Biochemist: A lysine stands out from a helix of the target, with glutamates beside it and a hydrophobic stretch of strand nearby. The protein is holo-[acyl-carrier-protein] synthase from Eubacteriales, possibly just one domain of it, and the binder is a nanobody.

The target sequence: MANNLFIRVGTDVIEIKRIRRASRNPKFLANYFSADEIRYLVSRKLSAELIAENYCAKMAFAKAIGTGFRIIRPNEITILRDRIGSPFIITTGRAKMLEEREHYEFNVSVAHCKDYATATVIVNRV

The starting nanobody: QVQLVESGGGLVQAEGSLRLSCLVSGDISRRYELGWYRQAPGKQREFVARIIFNGITDYADSVRGRFTISKDNSKKTLYLQMGSLQPEDTAVYYCRLNSSLIYWGQGTQVTVSS

How do they meet?

Structural biologist: Every structure and outcome here is a computed prediction, with nothing measured at the bench. Numbering runs sequentially along each chain, without an antibody scheme. That lysine is target Lys96, contacted by the binder's framework residues Tyr37 and Phe47 and by Arg50 in CDR2. Binder Tyr32, Glu33, Ile52 and Phe53 cover the target's hydrophobic patch of Leu80, Phe88 and Ile90, while CDR3 reaches target Asp82, Ile89 and Glu105.

Biochemist: The first round makes Tyr32Ile + Glu33Gln + Ser100Met, in CDR1 and CDR3. What happens?

Structural biologist: Predicted affinity decreases sharply. In the parent sequence, meaning the best design so far, Tyr32 rests on target Leu80 and Phe88, Glu33 lies against Ile90, and Ser100 hydrogen-bonds to Asp82. Methionine cannot replace that hydroxyl, but the variant has no reliable placement, so its contacts are unknown.

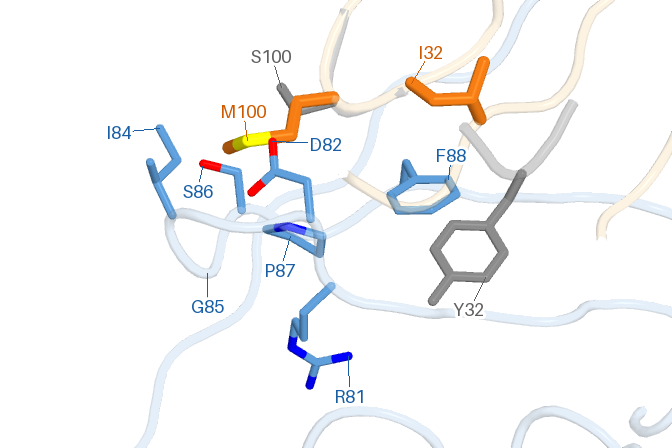
Ser100Met and Tyr32Ile laid onto the parent's pose near target Asp82, Ser86 and Phe88, with old side chains gray, new ones orange and target residues blue. These views use one predicted model apiece and draw its polar contacts as dashes; the text goes by what most predictions agree on, which may be fewer bonds.

Biochemist: What about Arg31Tyr + Asn98Leu + Ser99Thr, in the same loops?

Structural biologist: Again there is a large decrease in predicted affinity. Arg31 has no stable partner and Ser99 only grazes the target, but Asn98 hydrogen-bonds to the backbone of target Ile89, which a leucine side chain cannot do. No dependable pose emerges, and the changes cannot be separated.

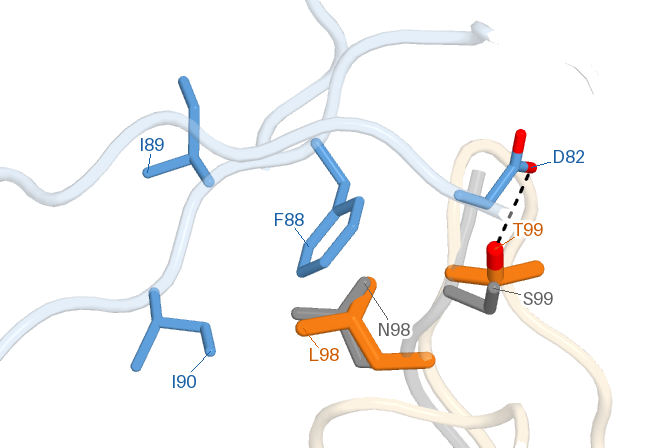
Asn98Leu and Ser99Thr beside target Asp82, Phe88, Ile89 and Ile90.

Biochemist: And Ser99Asp alone?

Structural biologist: Predicted affinity decreases steeply. The serine brushes target Asp82 and Phe88, so a carboxylate here might be repelled by one and poorly solvated beside the other. That is an inference, since the variant cannot be placed with confidence.

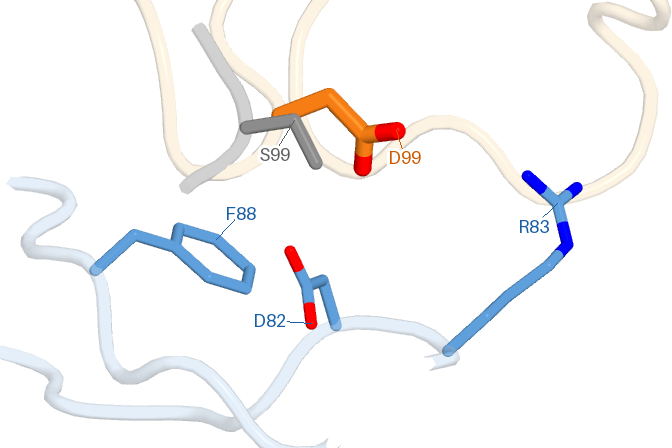
Ser99Asp near target Asp82, Arg83 and Phe88.

Biochemist: What does Arg30Asp do in CDR1?

Structural biologist: It increases predicted affinity and enters the parent sequence. Neither side chain holds a steady contact, but binder Asp27 gains a salt bridge to target Arg83, and Tyr32 trades target Leu80 for Asp82. A more negative loop plausibly sits more comfortably near that arginine.

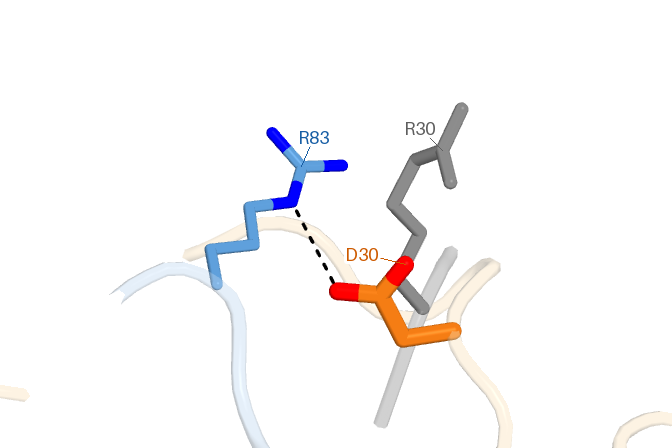
Arg30Asp with target Arg83.

Biochemist: Next is Arg31Leu + Arg50Lys + Asp58Ser, across CDR1 and CDR2.

Structural biologist: Predicted affinity decreases greatly, and the pose becomes uncertain. In the parent, Arg31 skims the hydrophobic patch and Asp58 skims target Lys96. Arg50 lies against that lysine despite their like charges and hydrogen-bonds to the backbone of target Thr91. The shorter Lys50 may miss that bond.

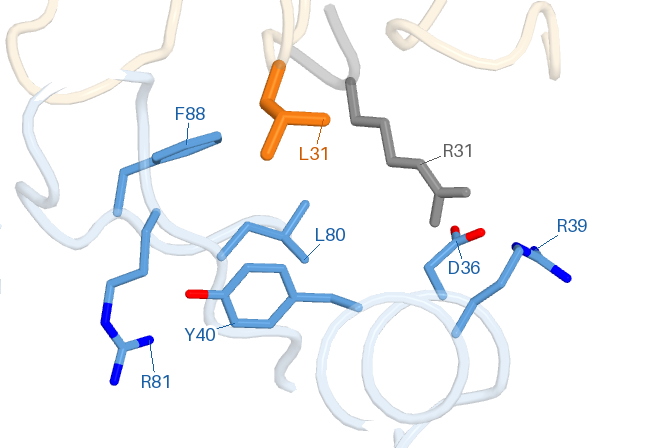
Arg31Leu near target Tyr40, Leu80 and Phe88.

Biochemist: How does Arg50Thr + Ile52Val + Asp58Trp fare, all in CDR2?

Structural biologist: The result is a large decrease in predicted affinity. Val52 still meets target Ile90, and Trp58 adds packing against Gly93 and Lys96 and a hydrogen bond to Glu100. However, Thr50 loses the Thr91 bond, Tyr32 leaves target Asp82 and Phe88, and Tyr37 loses the bond it makes to Glu100 in this parent. The losses apparently outweigh the gains.

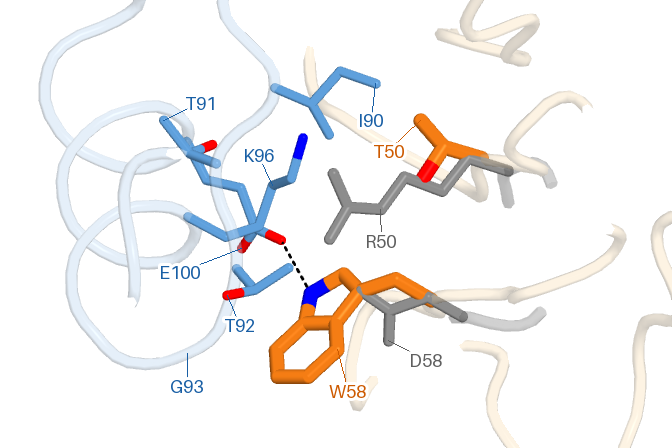
Arg50Thr and Asp58Trp around target Thr91, Gly93, Lys96 and Glu100.

Biochemist: And Phe53Tyr + Ile56Asn + Ile102Val, in CDR2 and CDR3?

Structural biologist: Predicted affinity decreases. Tyr53 keeps target Leu80 and Ile90 and adds a hydrogen bond to Asp36, but gives up Thr78. Asn56 loses a faint contact with Asp36, Val102 stays on target Glu105, and binder Tyr37 again loses its Glu100 bond. No single cause stands out.

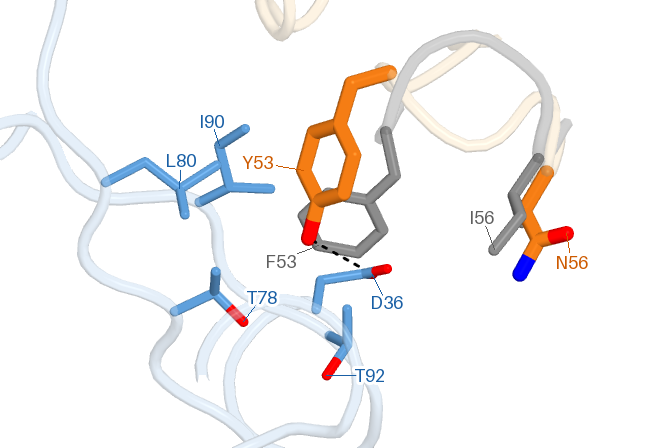
Phe53Tyr and Ile56Asn by target Asp36, Thr78, Leu80 and Ile90.

Biochemist: What comes of Arg50Trp + Ser100Tyr + Ile102Lys?

Structural biologist: A steep decrease in predicted affinity. Both aromatics find packing, Trp50 on target Thr92 and Lys96 and Tyr100 on Ser86, but the hydrogen bonds to Thr91 and Asp82 disappear. Lys102 bonds to the backbone of target Phe106, and binder Arg96 pairs with Glu105, evidently without compensating.

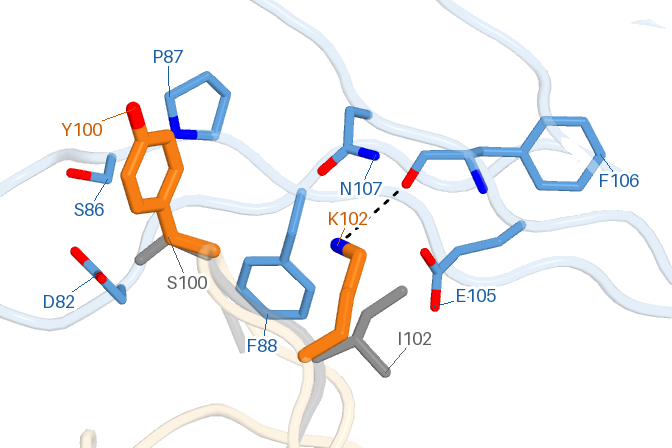
Ser100Tyr and Ile102Lys with target Asp82, Ser86, Glu105 and Phe106.

Biochemist: What about Tyr32His + Arg96Lys + Ile102Met, in CDR1 and CDR3?

Structural biologist: Predicted affinity decreases by a wide margin. His32 adds a hydrogen bond to target Asp82, Met102 extends to Val126, and binder position 96 still only grazes Glu99. But the whole nanobody shifts, separating Asp27 from target Arg83 and framework Gln44 from target His103, which may cost more than the local gains return.

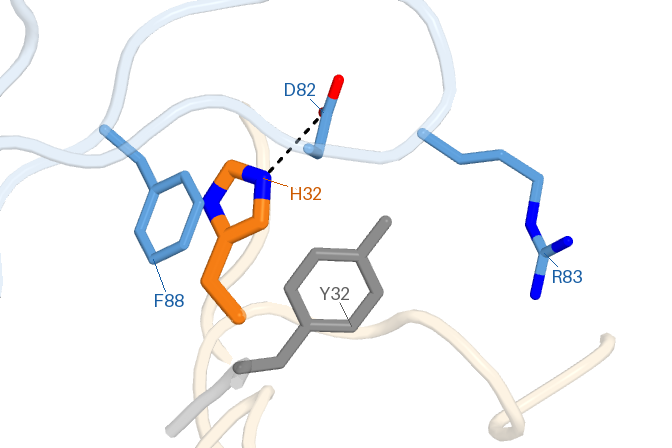
Tyr32His beside target Asp82, Arg83 and Phe88.

Biochemist: How does Asn98Leu behave by itself?

Structural biologist: It decreases predicted affinity. The amide's bond to the backbone of target Ile89 gives way to glancing contacts with Phe88, Ile89 and Ile90. In this parent, loose hydrophobic contact seems a poor exchange for that bond.

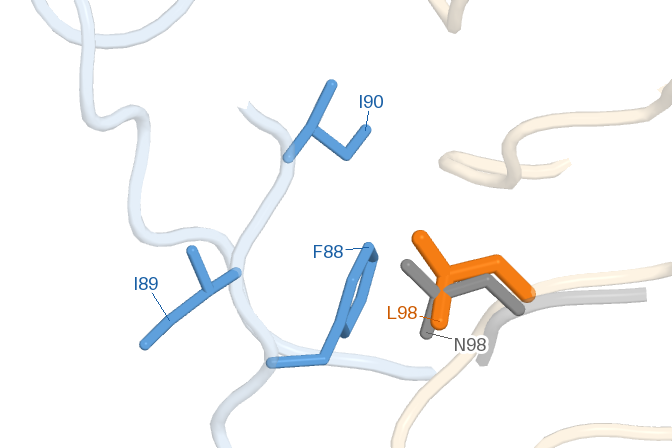
Asn98Leu against target Phe88, Ile89 and Ile90.

Biochemist: And Asp30Thr + Arg31Tyr + Asp58Ser?

Structural biologist: Predicted affinity decreases heavily, with no trustworthy pose. The original residues touch the target lightly at most, so direct contacts do not explain it. Removing two negative charges near target Arg83 and Lys96 is one possible reason.

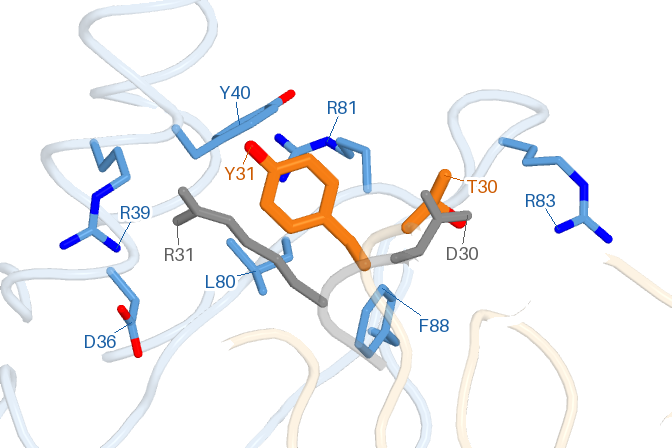
Arg31Tyr and Asp30Thr near target Tyr40, Leu80, Arg83 and Phe88.

Biochemist: Ser29Gly + Asp58Thr + Ser99Thr puts a change in each CDR. What follows?

Structural biologist: Predicted affinity increases, and all three join the parent sequence. Gly29 drops a faint contact with target Arg83, Thr58 brushes Lys96 and Met97, and Thr99 brushes Asp82 and Phe88. Binder Tyr32 loses its packing, and binder Arg96 approaches the like-charged target Lys96. These contacts offer no clear explanation for the gain.

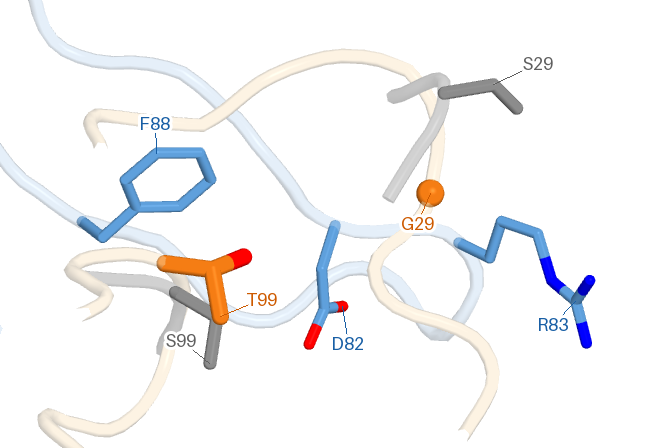
Ser99Thr and Ser29Gly with target Asp82, Arg83 and Phe88.

Biochemist: Then Tyr32Ile + Ile52Val + Thr58Ile?

Structural biologist: That brings a large decrease in predicted affinity. Ile32 loses the tyrosine's light touch on target Ile90, Val52 retains Ile90, and Ile58 settles against Lys96. Binder Arg50 gains a salt bridge to target Glu99, but Arg31 leaves Leu80 and Tyr37 leaves Glu100, so the damage may be indirect.

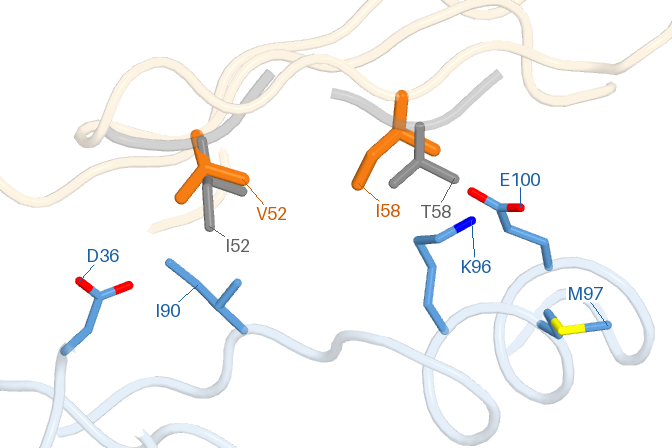
Ile52Val and Thr58Ile near target Ile90, Lys96, Met97 and Glu100.

Biochemist: What does Glu33Gln + Arg50Met + Phe53Thr give?

Structural biologist: Predicted affinity decreases strongly. In this parent, Glu33 forms a salt bridge with target Lys96; neutral Gln33 instead hydrogen-bonds to it and to the Thr91 backbone. Met50 lies against Thr92 and Lys96 without arginine's backbone bond. Thr53 loses the ring's contacts with target Asp36, Leu80 and Ile90, probably because it is too short.

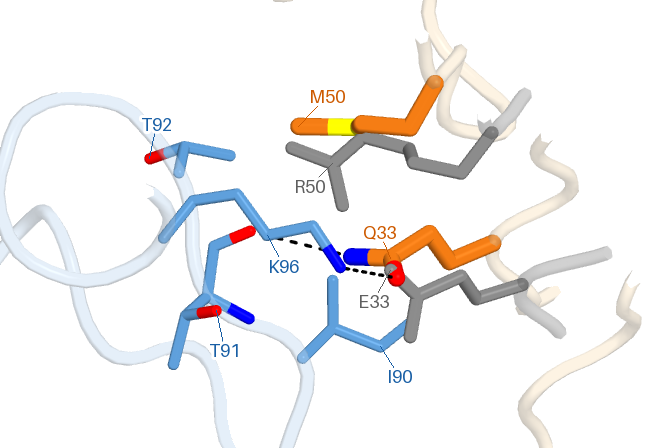
Arg50Met and Glu33Gln by target Ile90, Thr91, Thr92 and Lys96.

Biochemist: And Arg31Tyr + Asn98Leu + Leu101Arg, in CDR1 and CDR3?

Structural biologist: Predicted affinity increases, making this the parent sequence. Where Arg31 rests on target Leu80 alone, Tyr31 spans Tyr40, Leu80 and Phe88, a surface suited to an aromatic ring. Leu98 gives up the Ile89 bond, Glu33 comes off Ile90, and position 101 has no steady contact either way. Tyr31 and Leu98 both appear in earlier decreases, so their effect may depend on the surrounding sequence, and no single change can take the credit.

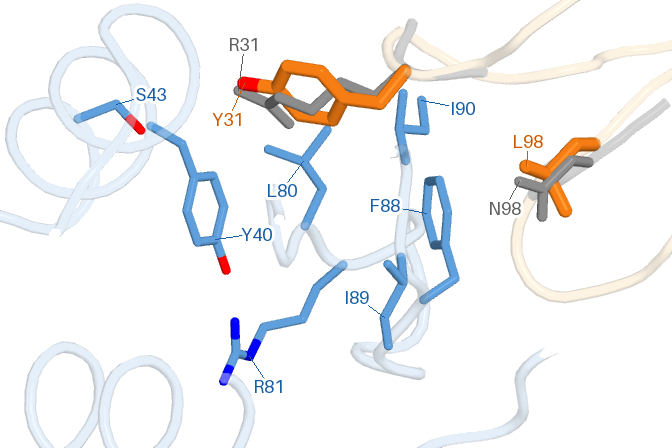
Arg31Tyr and Asn98Leu with target Tyr40, Leu80, Phe88 and Ile89.

Biochemist: How about Asp27Glu + Arg50Lys + Thr58Val?

Structural biologist: Predicted affinity decreases sharply. Glu27 keeps the charge yet loses the salt bridge to target Arg83. Lys50 exchanges the Thr91 bond for salt bridges to Glu99 and Glu100, and Val58 meets Lys96, while binder Tyr37 and Gln44 lose their hydrogen bonds. Side-chain length and shape seem to matter beyond charge.

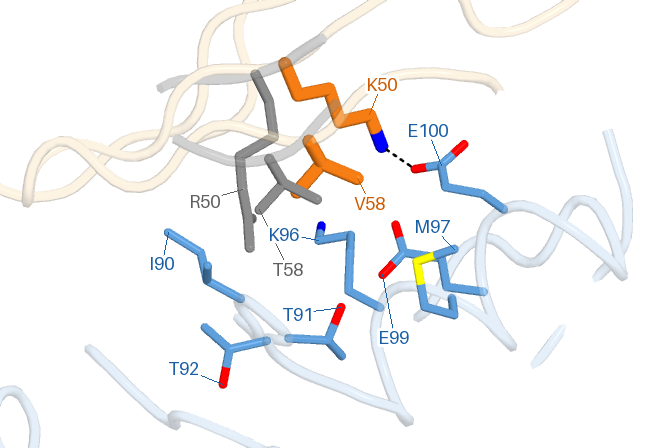
Arg50Lys and Thr58Val around target Thr91, Lys96, Glu99 and Glu100.

Biochemist: What happens with Asp27Lys + Tyr31Phe + Phe53Tyr?

Structural biologist: There is a large decrease in predicted affinity, and no convincing pose. Lys27 puts a positive charge where aspartate pairs with target Arg83, so repulsion is plausible. The other changes remove and add a hydroxyl at the hydrophobic patch and could also contribute.

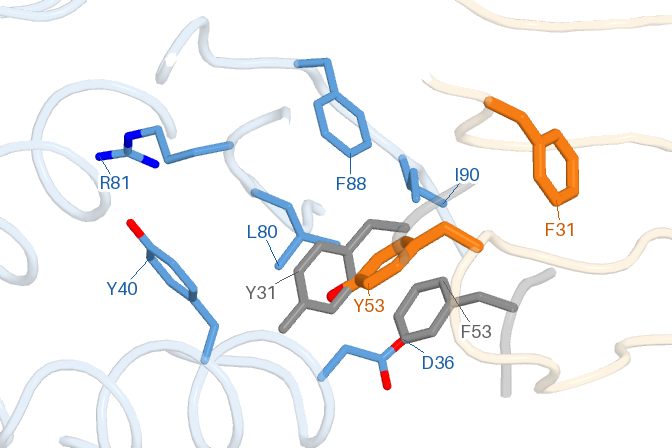
Phe53Tyr and Tyr31Phe near target Asp36, Tyr40, Leu80, Phe88 and Ile90.

Biochemist: Which design comes out best overall?

Structural biologist: The one carrying Ser29Gly + Arg30Asp + Arg31Tyr + Asp58Thr + Asn98Leu + Ser99Thr + Leu101Arg. Its predicted affinity increases greatly over the start, and its interface is modelled with confidence.

Its sequence: QVQLVESGGGLVQAEGSLRLSCLVSGDIGDYYELGWYRQAPGKQREFVARIIFNGITTYADSVRGRFTISKDNSKKTLYLQMGSLQPEDTAVYYCRLLTSRIYWGQGTQVTVSS

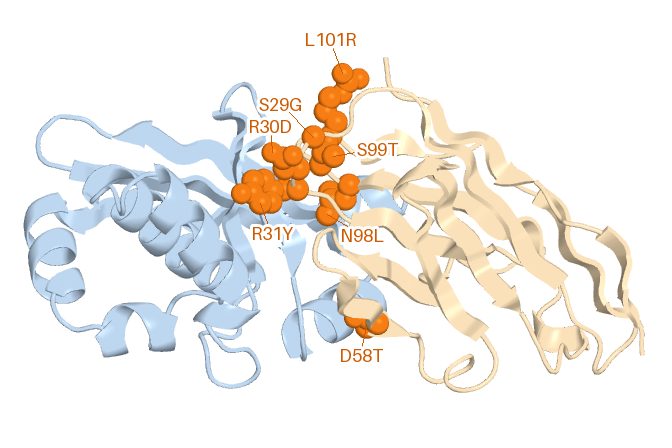
The whole final complex, with the target pale blue, the binder pale orange and side chains that differ from the start as orange spheres.

Biochemist: So what does this target want from a binder?

Structural biologist: The predictions favor aromatic and aliphatic cover for target Tyr40, Leu80, Phe88 and Ile90, supplied by binder Tyr31, Ile52 and Phe53. Around target Lys96 and Glu100, they favor an acid at binder position 33, framework aromatics at 37 and 47, and an arginine at 50 that reaches the Thr91 backbone. Near target Arg83 they favor an acidic CDR1, with Asp27 making the salt bridge and Asp30 the only change shown to help by itself. Binder Gln44, Asn54 and Ser100 add hydrogen bonds to target His103, Asp36 and Asp82 respectively, and Ile102 rests on Glu105.

They disfavor aspartate at binder position 99, and Leu98 is favored only in combination. Every variant replacing binder Asp27, Tyr32, Arg50, Phe53 or Ser100 also decreases predicted affinity, though always alongside other changes. On the whole, they favor keeping this polar network over trading it for extra bulk or new salt bridges.